# Nanobody mutations against a Nonlabens addiction module component

Target, an addiction module component from Nonlabens (possibly a single domain): MKKEASIIIHQLRTAVHPEKKLMEIWRELELYEDDEKEETLADLDTKRQEFMAQGDEEFGNMLEKIITDIRIGIKPPQPKNVPKRF

Starting nanobody, numbered sequentially along the chain: QVQLQESGGGLVQPGGSLRLSCAASGFPLSLNSMSWVRQAPEKGLEWVSTIYSSGDIKYYKDSVKGRFTVSRDNAKNTLYLQMNSLKPEDAAQYYCARDPGVSVYYLGRSGVLRGQGTQVTVSS

Structure prediction before any mutation:
């Protein structure tokens, strides 16, 4: 069930609709066991820091959103509601 | 040497105010989400507030909304928590943290940077 962070990043970078893919990944991560979830989030945060240091702030901010939202307990929006909220 | 240092705690009466500070060194606050968390005696860690790296996005635990304000000063590399209308249930050791979370699981992991904390006591 657990995806590696590198696979998640590849899926986001190559998605036709990155915002939809981000929501799918967010929903998947919420189903992980706590240990697996935190391991994946920590790996994603390491990659986020690398992207920020390289000047890719847009992608870095995308990763920050799911990492931080999950950690503070914000739940992913339901599919019908996604376009309206942002 | 990355480091976080909290300050500004103290004893106040119910309804009083305090402003907590968190001085960061070794990394820029402007590129990280930062959180305030707290722990009352014999209780687990409780998330209080988070400010995102952009600074435009802030979240608060429901019980502190409207009373607490998180902010930062990038020139001083310092995070703040303004606490107004303090209640006895707000009494706790307060910590600032990089890589915030709402559960002990996330805050207890070895990769979570936090300071030593500052004590807030609310009593009449």

All structures and outcomes here come from computational prediction, and none is measured.

## Variant 1

Mutating Y to K at position 52 (CDR2) and P to Y at position 100 (CDR3) gives a far poorer predicted binder, so the starting design remains the incumbent. Its Y52 rests against target E64 and T68 and hydrogen bonds to D69, while its P100 meets target I72. The variant cannot be placed reliably, leaving the responsible mutation unclear.

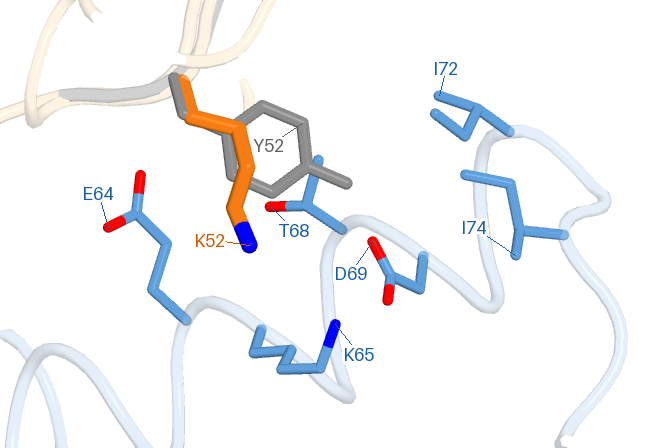
Y to K at position 52, overlaid on the earlier pose, with the old side chain gray, the new one orange, and target residues including E64, T68 and D69 blue. These views use one predicted model apiece and draw its polar contacts as dashes; only those that persist from model to model count as bonds in the text.

## Variant 2

With P to T at position 28 (CDR1) and D to E at position 99 (CDR3), predicted binding is essentially unchanged, and neither mutation is kept. Position 28 makes no lasting contact in either form. Both acids at 99 form a salt bridge with target R71 while lying near the like-charged D45.

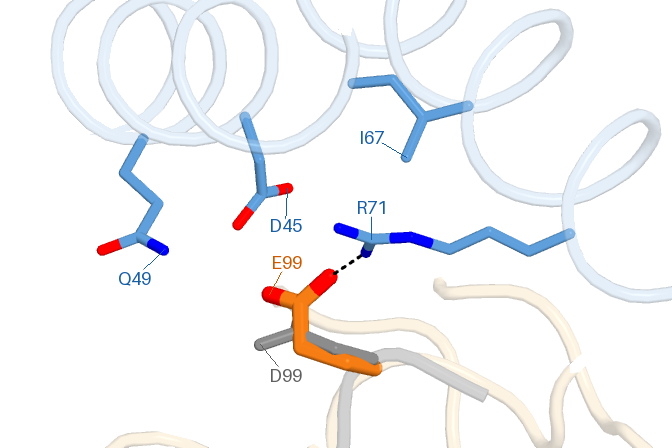
D to E at position 99, with target D45, Q49, I67 and R71.

## Variant 3

V to P at position 104 (CDR3) roughly ties with the incumbent in silico and is not retained. Neither residue steadily touches the target. Elsewhere, binder R109 gains a salt bridge to target E38 but approaches the positive R71, effects that may cancel.

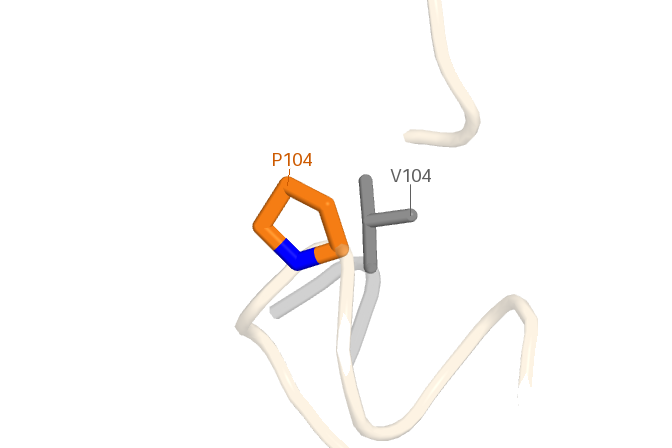
V to P at position 104, with no target residue close enough to draw.

## Variant 4

This variant carries G to D at position 101 and V to D at position 102, both in CDR3. It underperforms heavily in silico and is dropped. Binder G101 grazes target R71, and binder V102 lies against R71 and I72. No dependable pose emerges for the variant, but burying two carboxylates near the nonpolar I72 may cost more than R71 can repay.

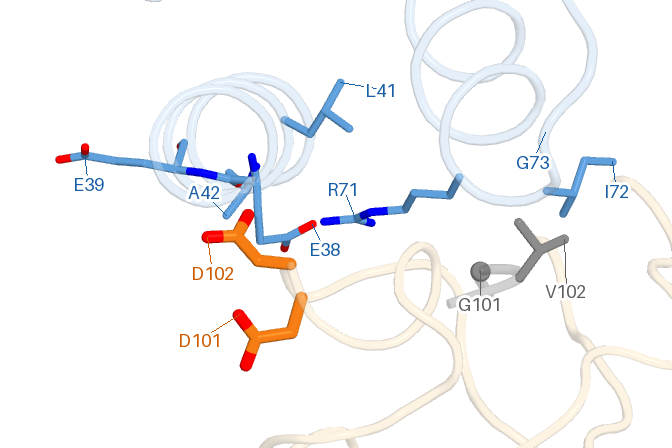
G to D at position 101 and V to D at position 102, overlaid on the earlier pose near target E38, R71 and I72.

## Variant 5

L to Y at position 31 (CDR1) with P to A at position 100 makes a better predicted binder, which becomes the incumbent. Like the leucine, binder Y31 leans on target M52 and hydrogen bonds through its backbone to R48. Position 100 trades packing against target I72 for a light touch on R71. These contacts do not explain the gain or show which mutation supplies it.

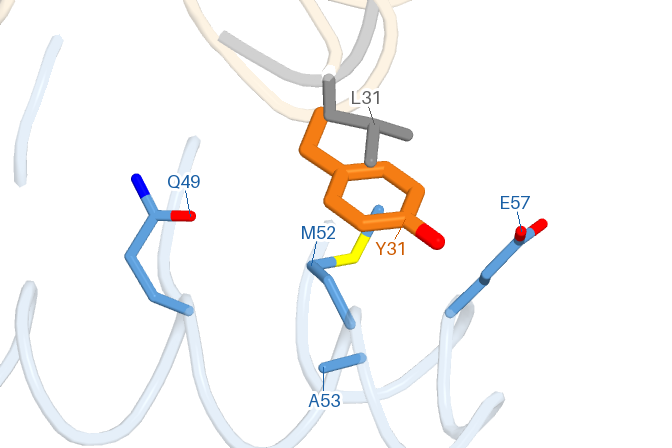
L to Y at position 31, beside target Q49, M52, A53 and E57.

## Variant 6

Changing Y to K at position 105 and Y to L at position 106 yields a poorer predicted binder, and the incumbent holds. In CDR3, Y105 covers target D34, D35 and E38, whereas lysine only brushes D34. Binder Y106 spans target E38, L41 and R71, whereas leucine reaches only E38. Although this patch is acidic, added positive charge apparently cannot replace the broad surfaces of two rings.

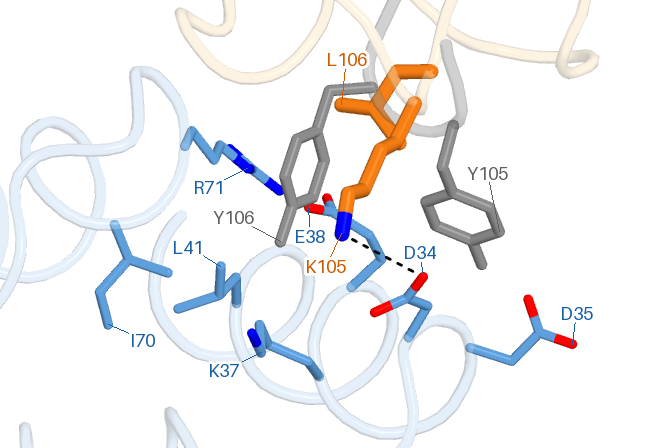
Y to K at position 105 and Y to L at position 106, with target D34, E38, L41 and R71.

## Variant 7

The pair S to R at position 53 (CDR2) and V to W at position 102 underperforms by a wide margin in silico and is discarded. The incumbent's S53 hydrogen bonds to target E64 through both backbone and side chain. Its V102 sits against target I72 and pairs backbone to backbone with R71. The larger residues may crowd these close contacts, though there is no trustworthy pose to confirm it.

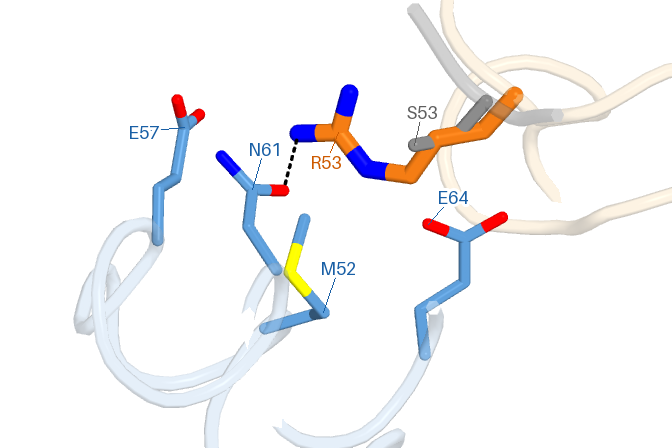
S to R at position 53, near target M52, E57, N61 and E64.

## Variant 8

Combining D to E at position 99 with G to Y at position 101 produces a poorer predicted binder, so both are left behind. Binder E99 keeps the salt bridge to target R71 and adds one to R48, but now presses against D45. Binder Y101 and V102 both settle against target R71. The added contacts do not account for the decline; repulsion between acids or lost glycine flexibility might.

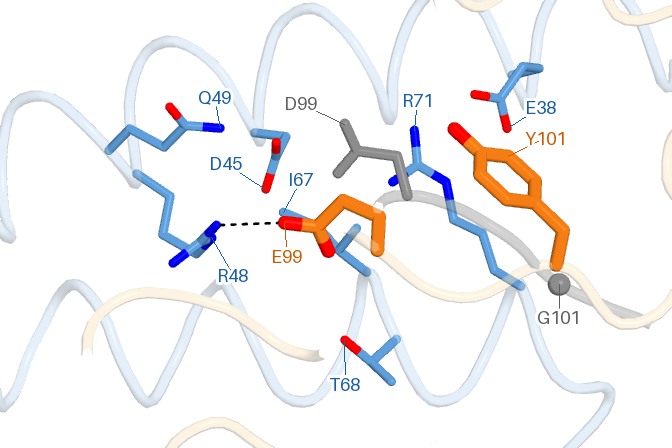
D to E at position 99 and G to Y at position 101, with target D45, R48 and R71.

## Variant 9

With S to I at position 53 and R to S at position 109 (CDR3), the variant underperforms in silico, and the incumbent stays. Binder I53 touches target E64 but loses both of serine's hydrogen bonds. Binder S109 gives up arginine's packing and salt bridge with target E38. Each glutamate loses a polar partner, and either loss could matter.

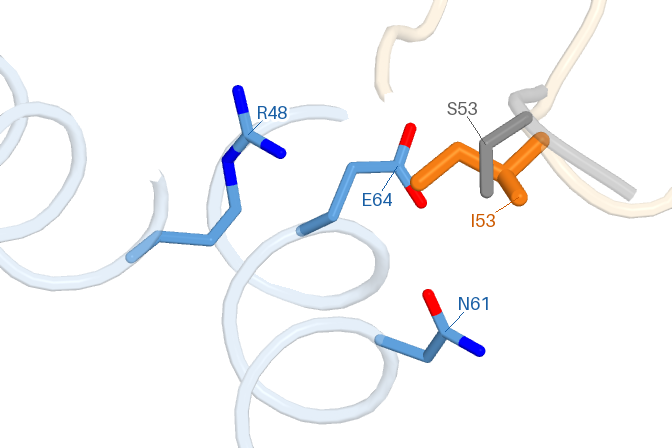
S to I at position 53, beside target R48, N61 and E64.

## Variant 10

V to S at position 102 outperforms the incumbent in silico and is carried forward. Serine preserves the backbone pairing with target R71 and the contact with I72, while adding a hydrogen bond to the I72 backbone. This lone mutation accounts for the gain, probably because a small hydroxyl suits the exposed backbone at the end of the target helix.

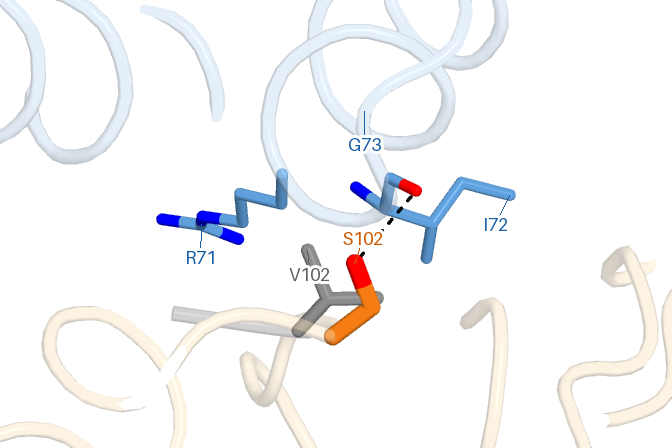
V to S at position 102, with target R71, I72 and G73.

## Variant 11

Y to I at position 59 (CDR2) and Y to N at position 105 together make a much poorer predicted binder, and neither is kept. Binder Y59 lies across target I72 and I74, while binder Y105 covers target D34 and E38. The variant's placement is uncertain, plausibly because it removes aromatic packing from two separate patches at once.

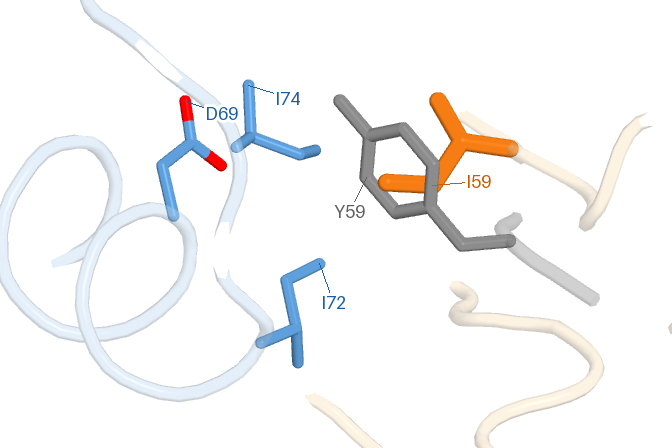
Y to I at position 59, near target D69, I72 and I74.

## Variant 12

The mutations are S to T at position 33 (CDR1), Y to L at position 52, V to P at position 104 and G to R at position 108 (CDR3). The result is a better predicted binder, and all four enter the incumbent.

Binder T33 keeps the hydrogen bond to target E64 and the packing on T68, but loses the hydrogen bond to T68. Binder L52 still covers target E64, K65 and T68, without tyrosine's bond to D69. Positions 104 and 108 make no persistent contact.

Nearby, binder I57 now meets target K65, and binder Y59 bonds to K65 and rests on T68, while binder N32 loses its bond to target R48. The smaller leucine may let CDR2 settle against the helix, but its contribution is not isolated.

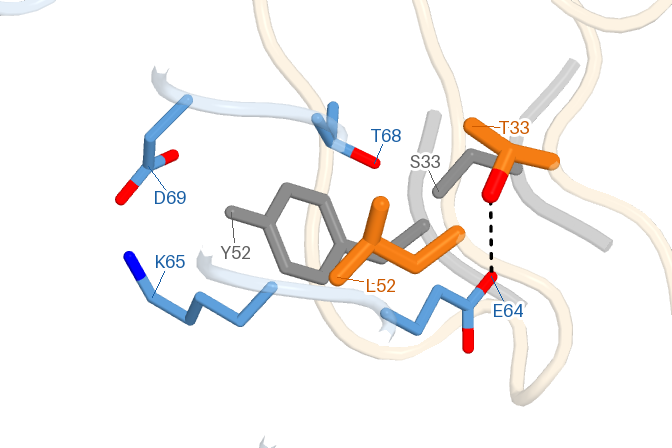
Y to L at position 52 and S to T at position 33, with target E64, K65, T68 and D69.

## Variant 13

This variant combines N to D at position 32 (CDR1), S to Y at position 53, I to Q at position 57 (CDR2) and R to E at position 109. It underperforms severely in silico and is set aside. In the incumbent, N32 and S53 hydrogen bond to target Q49 and E64 respectively, I57 touches target K65, and R109 pairs with target E38. The variant has no reliable pose, though an acid facing E38 and the loss of serine at 53 are plausible liabilities.

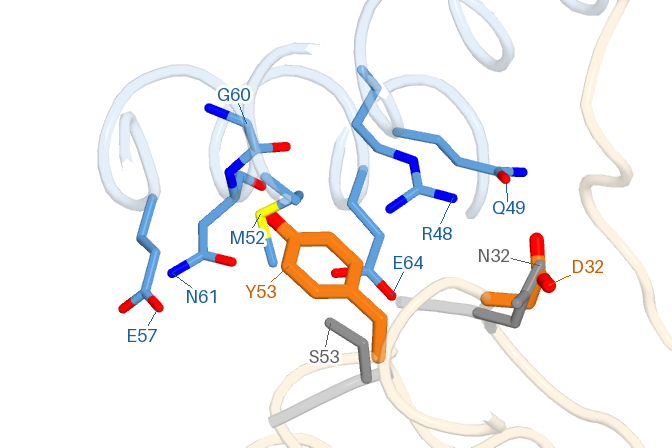
S to Y at position 53 and N to D at position 32, overlaid on the earlier pose near target R48, Q49 and E64.

## Variant 14

G to D at position 101 plus Y to M at position 106 gives a far poorer predicted binder, leaving the incumbent in place. Binder D101 loses glycine's faint contact with target R71 and I72, and binder M106 retains target E38 but loses R71. Binder S102 also loses both bonds to the target backbone, and binder N32 its bond to target Q49. The disruption seems to spread beyond the mutated residues, loosening CDR3 at the helix end.

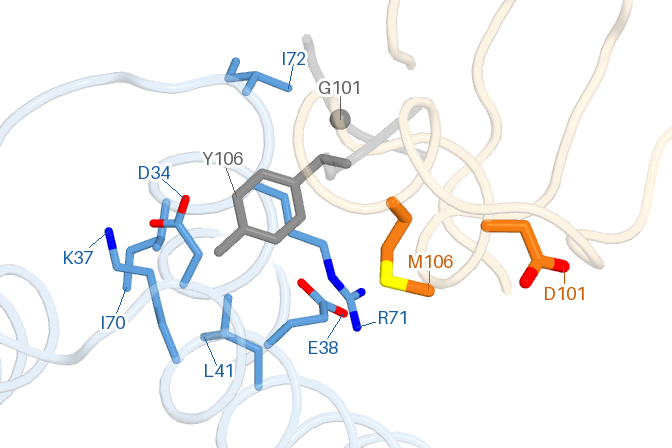
G to D at position 101 and Y to M at position 106, with target E38, L41, R71 and I72.

## Variant 15

After Y to H at position 59 and G to W at position 101, the design underperforms in silico and is not adopted. Binder Y59 hydrogen bonds to target K65 and D69 and covers T68, I72 and I74; histidine keeps only I72. Binder W101 gains packing against target E38 and R71, which may fail to offset that loss or may itself strain the loop.

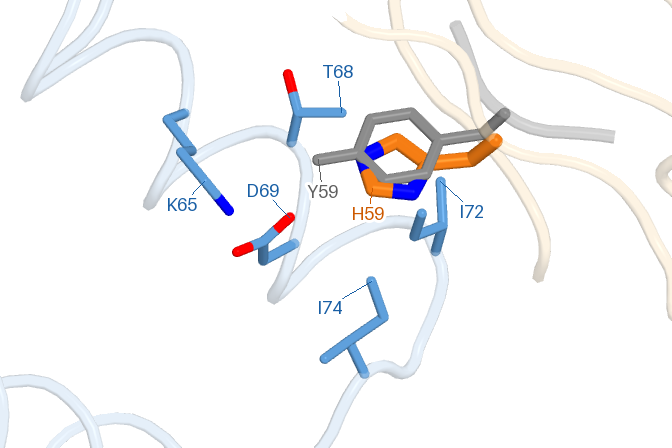
Y to H at position 59, beside target K65, T68, D69, I72 and I74.

## Variant 16

N to A at position 32 with Y to W at position 106 outperforms in silico, making this variant the incumbent. Binder W106 extends tyrosine's contacts with target E38 and R71 to include K37 and L41. Binder A32 gives up the bond to target Q49 and just grazes E64. Binder Y59 also loses its bond to target K65, and binder D99 its salt bridge to target R71. The larger ring's packing plausibly outweighs these losses, though alanine may contribute.

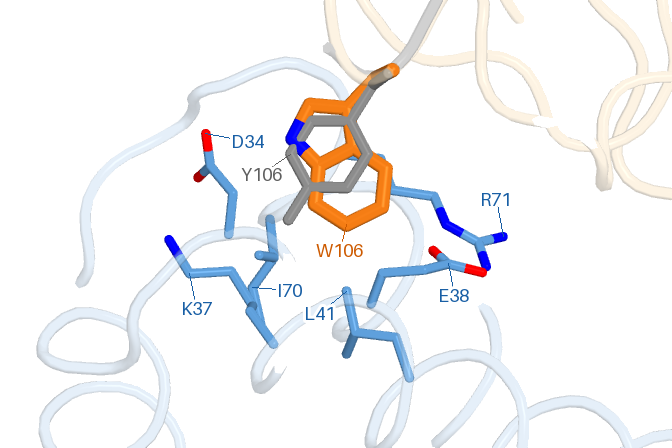
Y to W at position 106, with target K37, E38, L41 and R71.

## Variant 17

Here the mutations are L to Y at position 52, I to T at position 57, D to E at position 99 and W to Y at position 106. They make a poorer predicted binder, and none is retained. Binder Y52 regains its bond to target D69, and binder E99 finds polar partners in target R48 and Q49. However, positions 52 and 57 release target K65, position 106 releases target K37 and L41, and binder Y59 loses its own bond to D69. The new polar contacts seem insufficient to replace the lost packing.

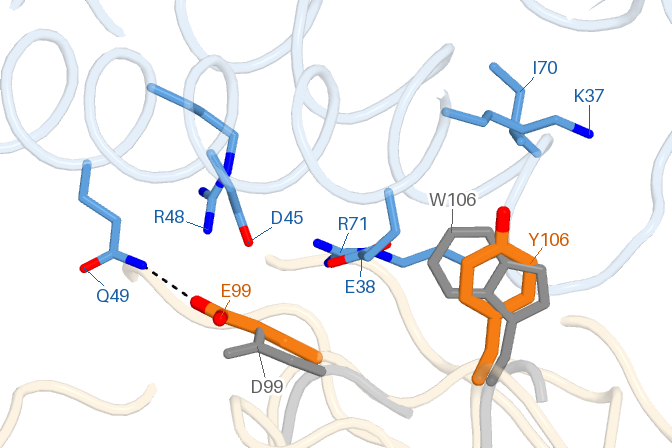
W to Y at position 106 and D to E at position 99, with target K37, E38, R48, Q49 and R71.

## Variant 18

On its own, S to R at position 53 underperforms in silico, so serine stays. Arginine keeps the backbone bond to target E64, forms salt bridges with E57 and E64, bonds to N61 and touches M52. It also approaches the positive target R48, while binder Y31 loses its packing on target M52 and A53. Repulsion and the displaced tyrosine may cost more than the new contacts return.

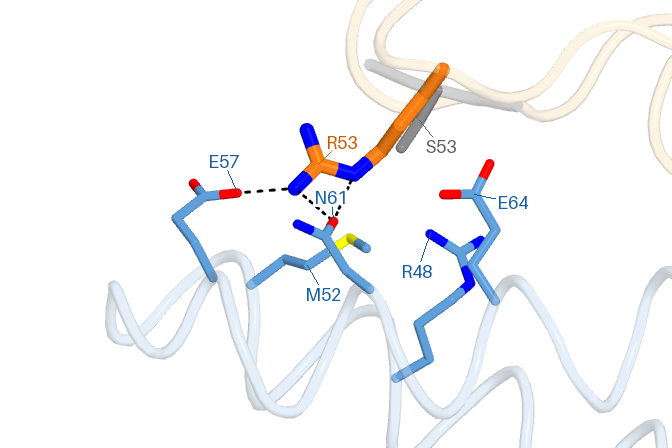
S to R at position 53, among target R48, M52, E57, N61 and E64.

## What the predictions favor

The best design overall is variant 16, a far better predicted binder than the start, with a confidently modelled interface. It carries Y31, A32, T33, L52, A100, S102, P104, W106 and R108 as its mutations.

Final sequence: QVQLQESGGGLVQPGGSLRLSCAASGFPLSYATMSWVRQAPEKGLEWVSTILSSGDIKYYKDSVKGRFTVSRDNAKNTLYLQMNSLKPEDAAQYYCARDAGSSPYWLRRSGVLRGQGTQVTVSS

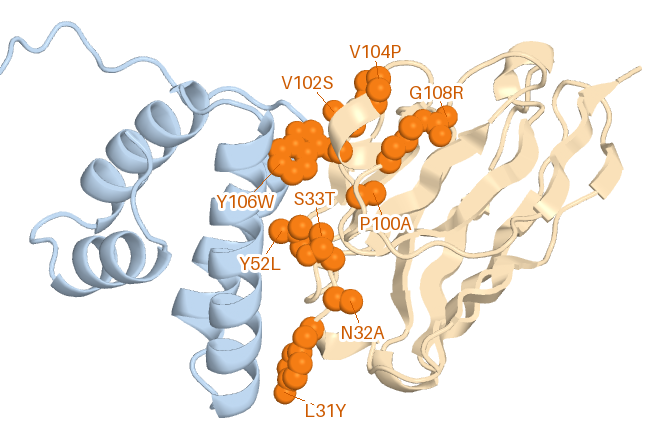
The final complex, with the target pale blue, the binder pale orange and side chains that differ from the start as orange spheres.

Along the target helix from E64 to I72, the predictions favor small hydroxyl residues at binder positions 33 and 53 to hydrogen bond with target E64. Aliphatic residues at binder 52 and 57 cover target K65, and tyrosine at 59 spans target T68, D69, I72 and I74. Framework W47 of the binder also rests on target I72. At the helix end, serine at binder 102 engages the target backbone, the only gain traced to a single mutation.

On the flanks, the favored design presents aromatic surfaces: binder Y31 against target M52 and A53, Y105 against target D34 and E38, and W106 across target K37, E38, L41 and R71. Binder R109 supplies a positive partner for target E38.

The predictions disfavor larger residues at binder 53, replacing G101, an acid or bulky ring at 102, and trading away the broad rings at 59, 105 or 106, although most of this evidence comes from combined mutations. Extra salt bridges do not reliably improve predicted binding, particularly when existing packing is lost in exchange.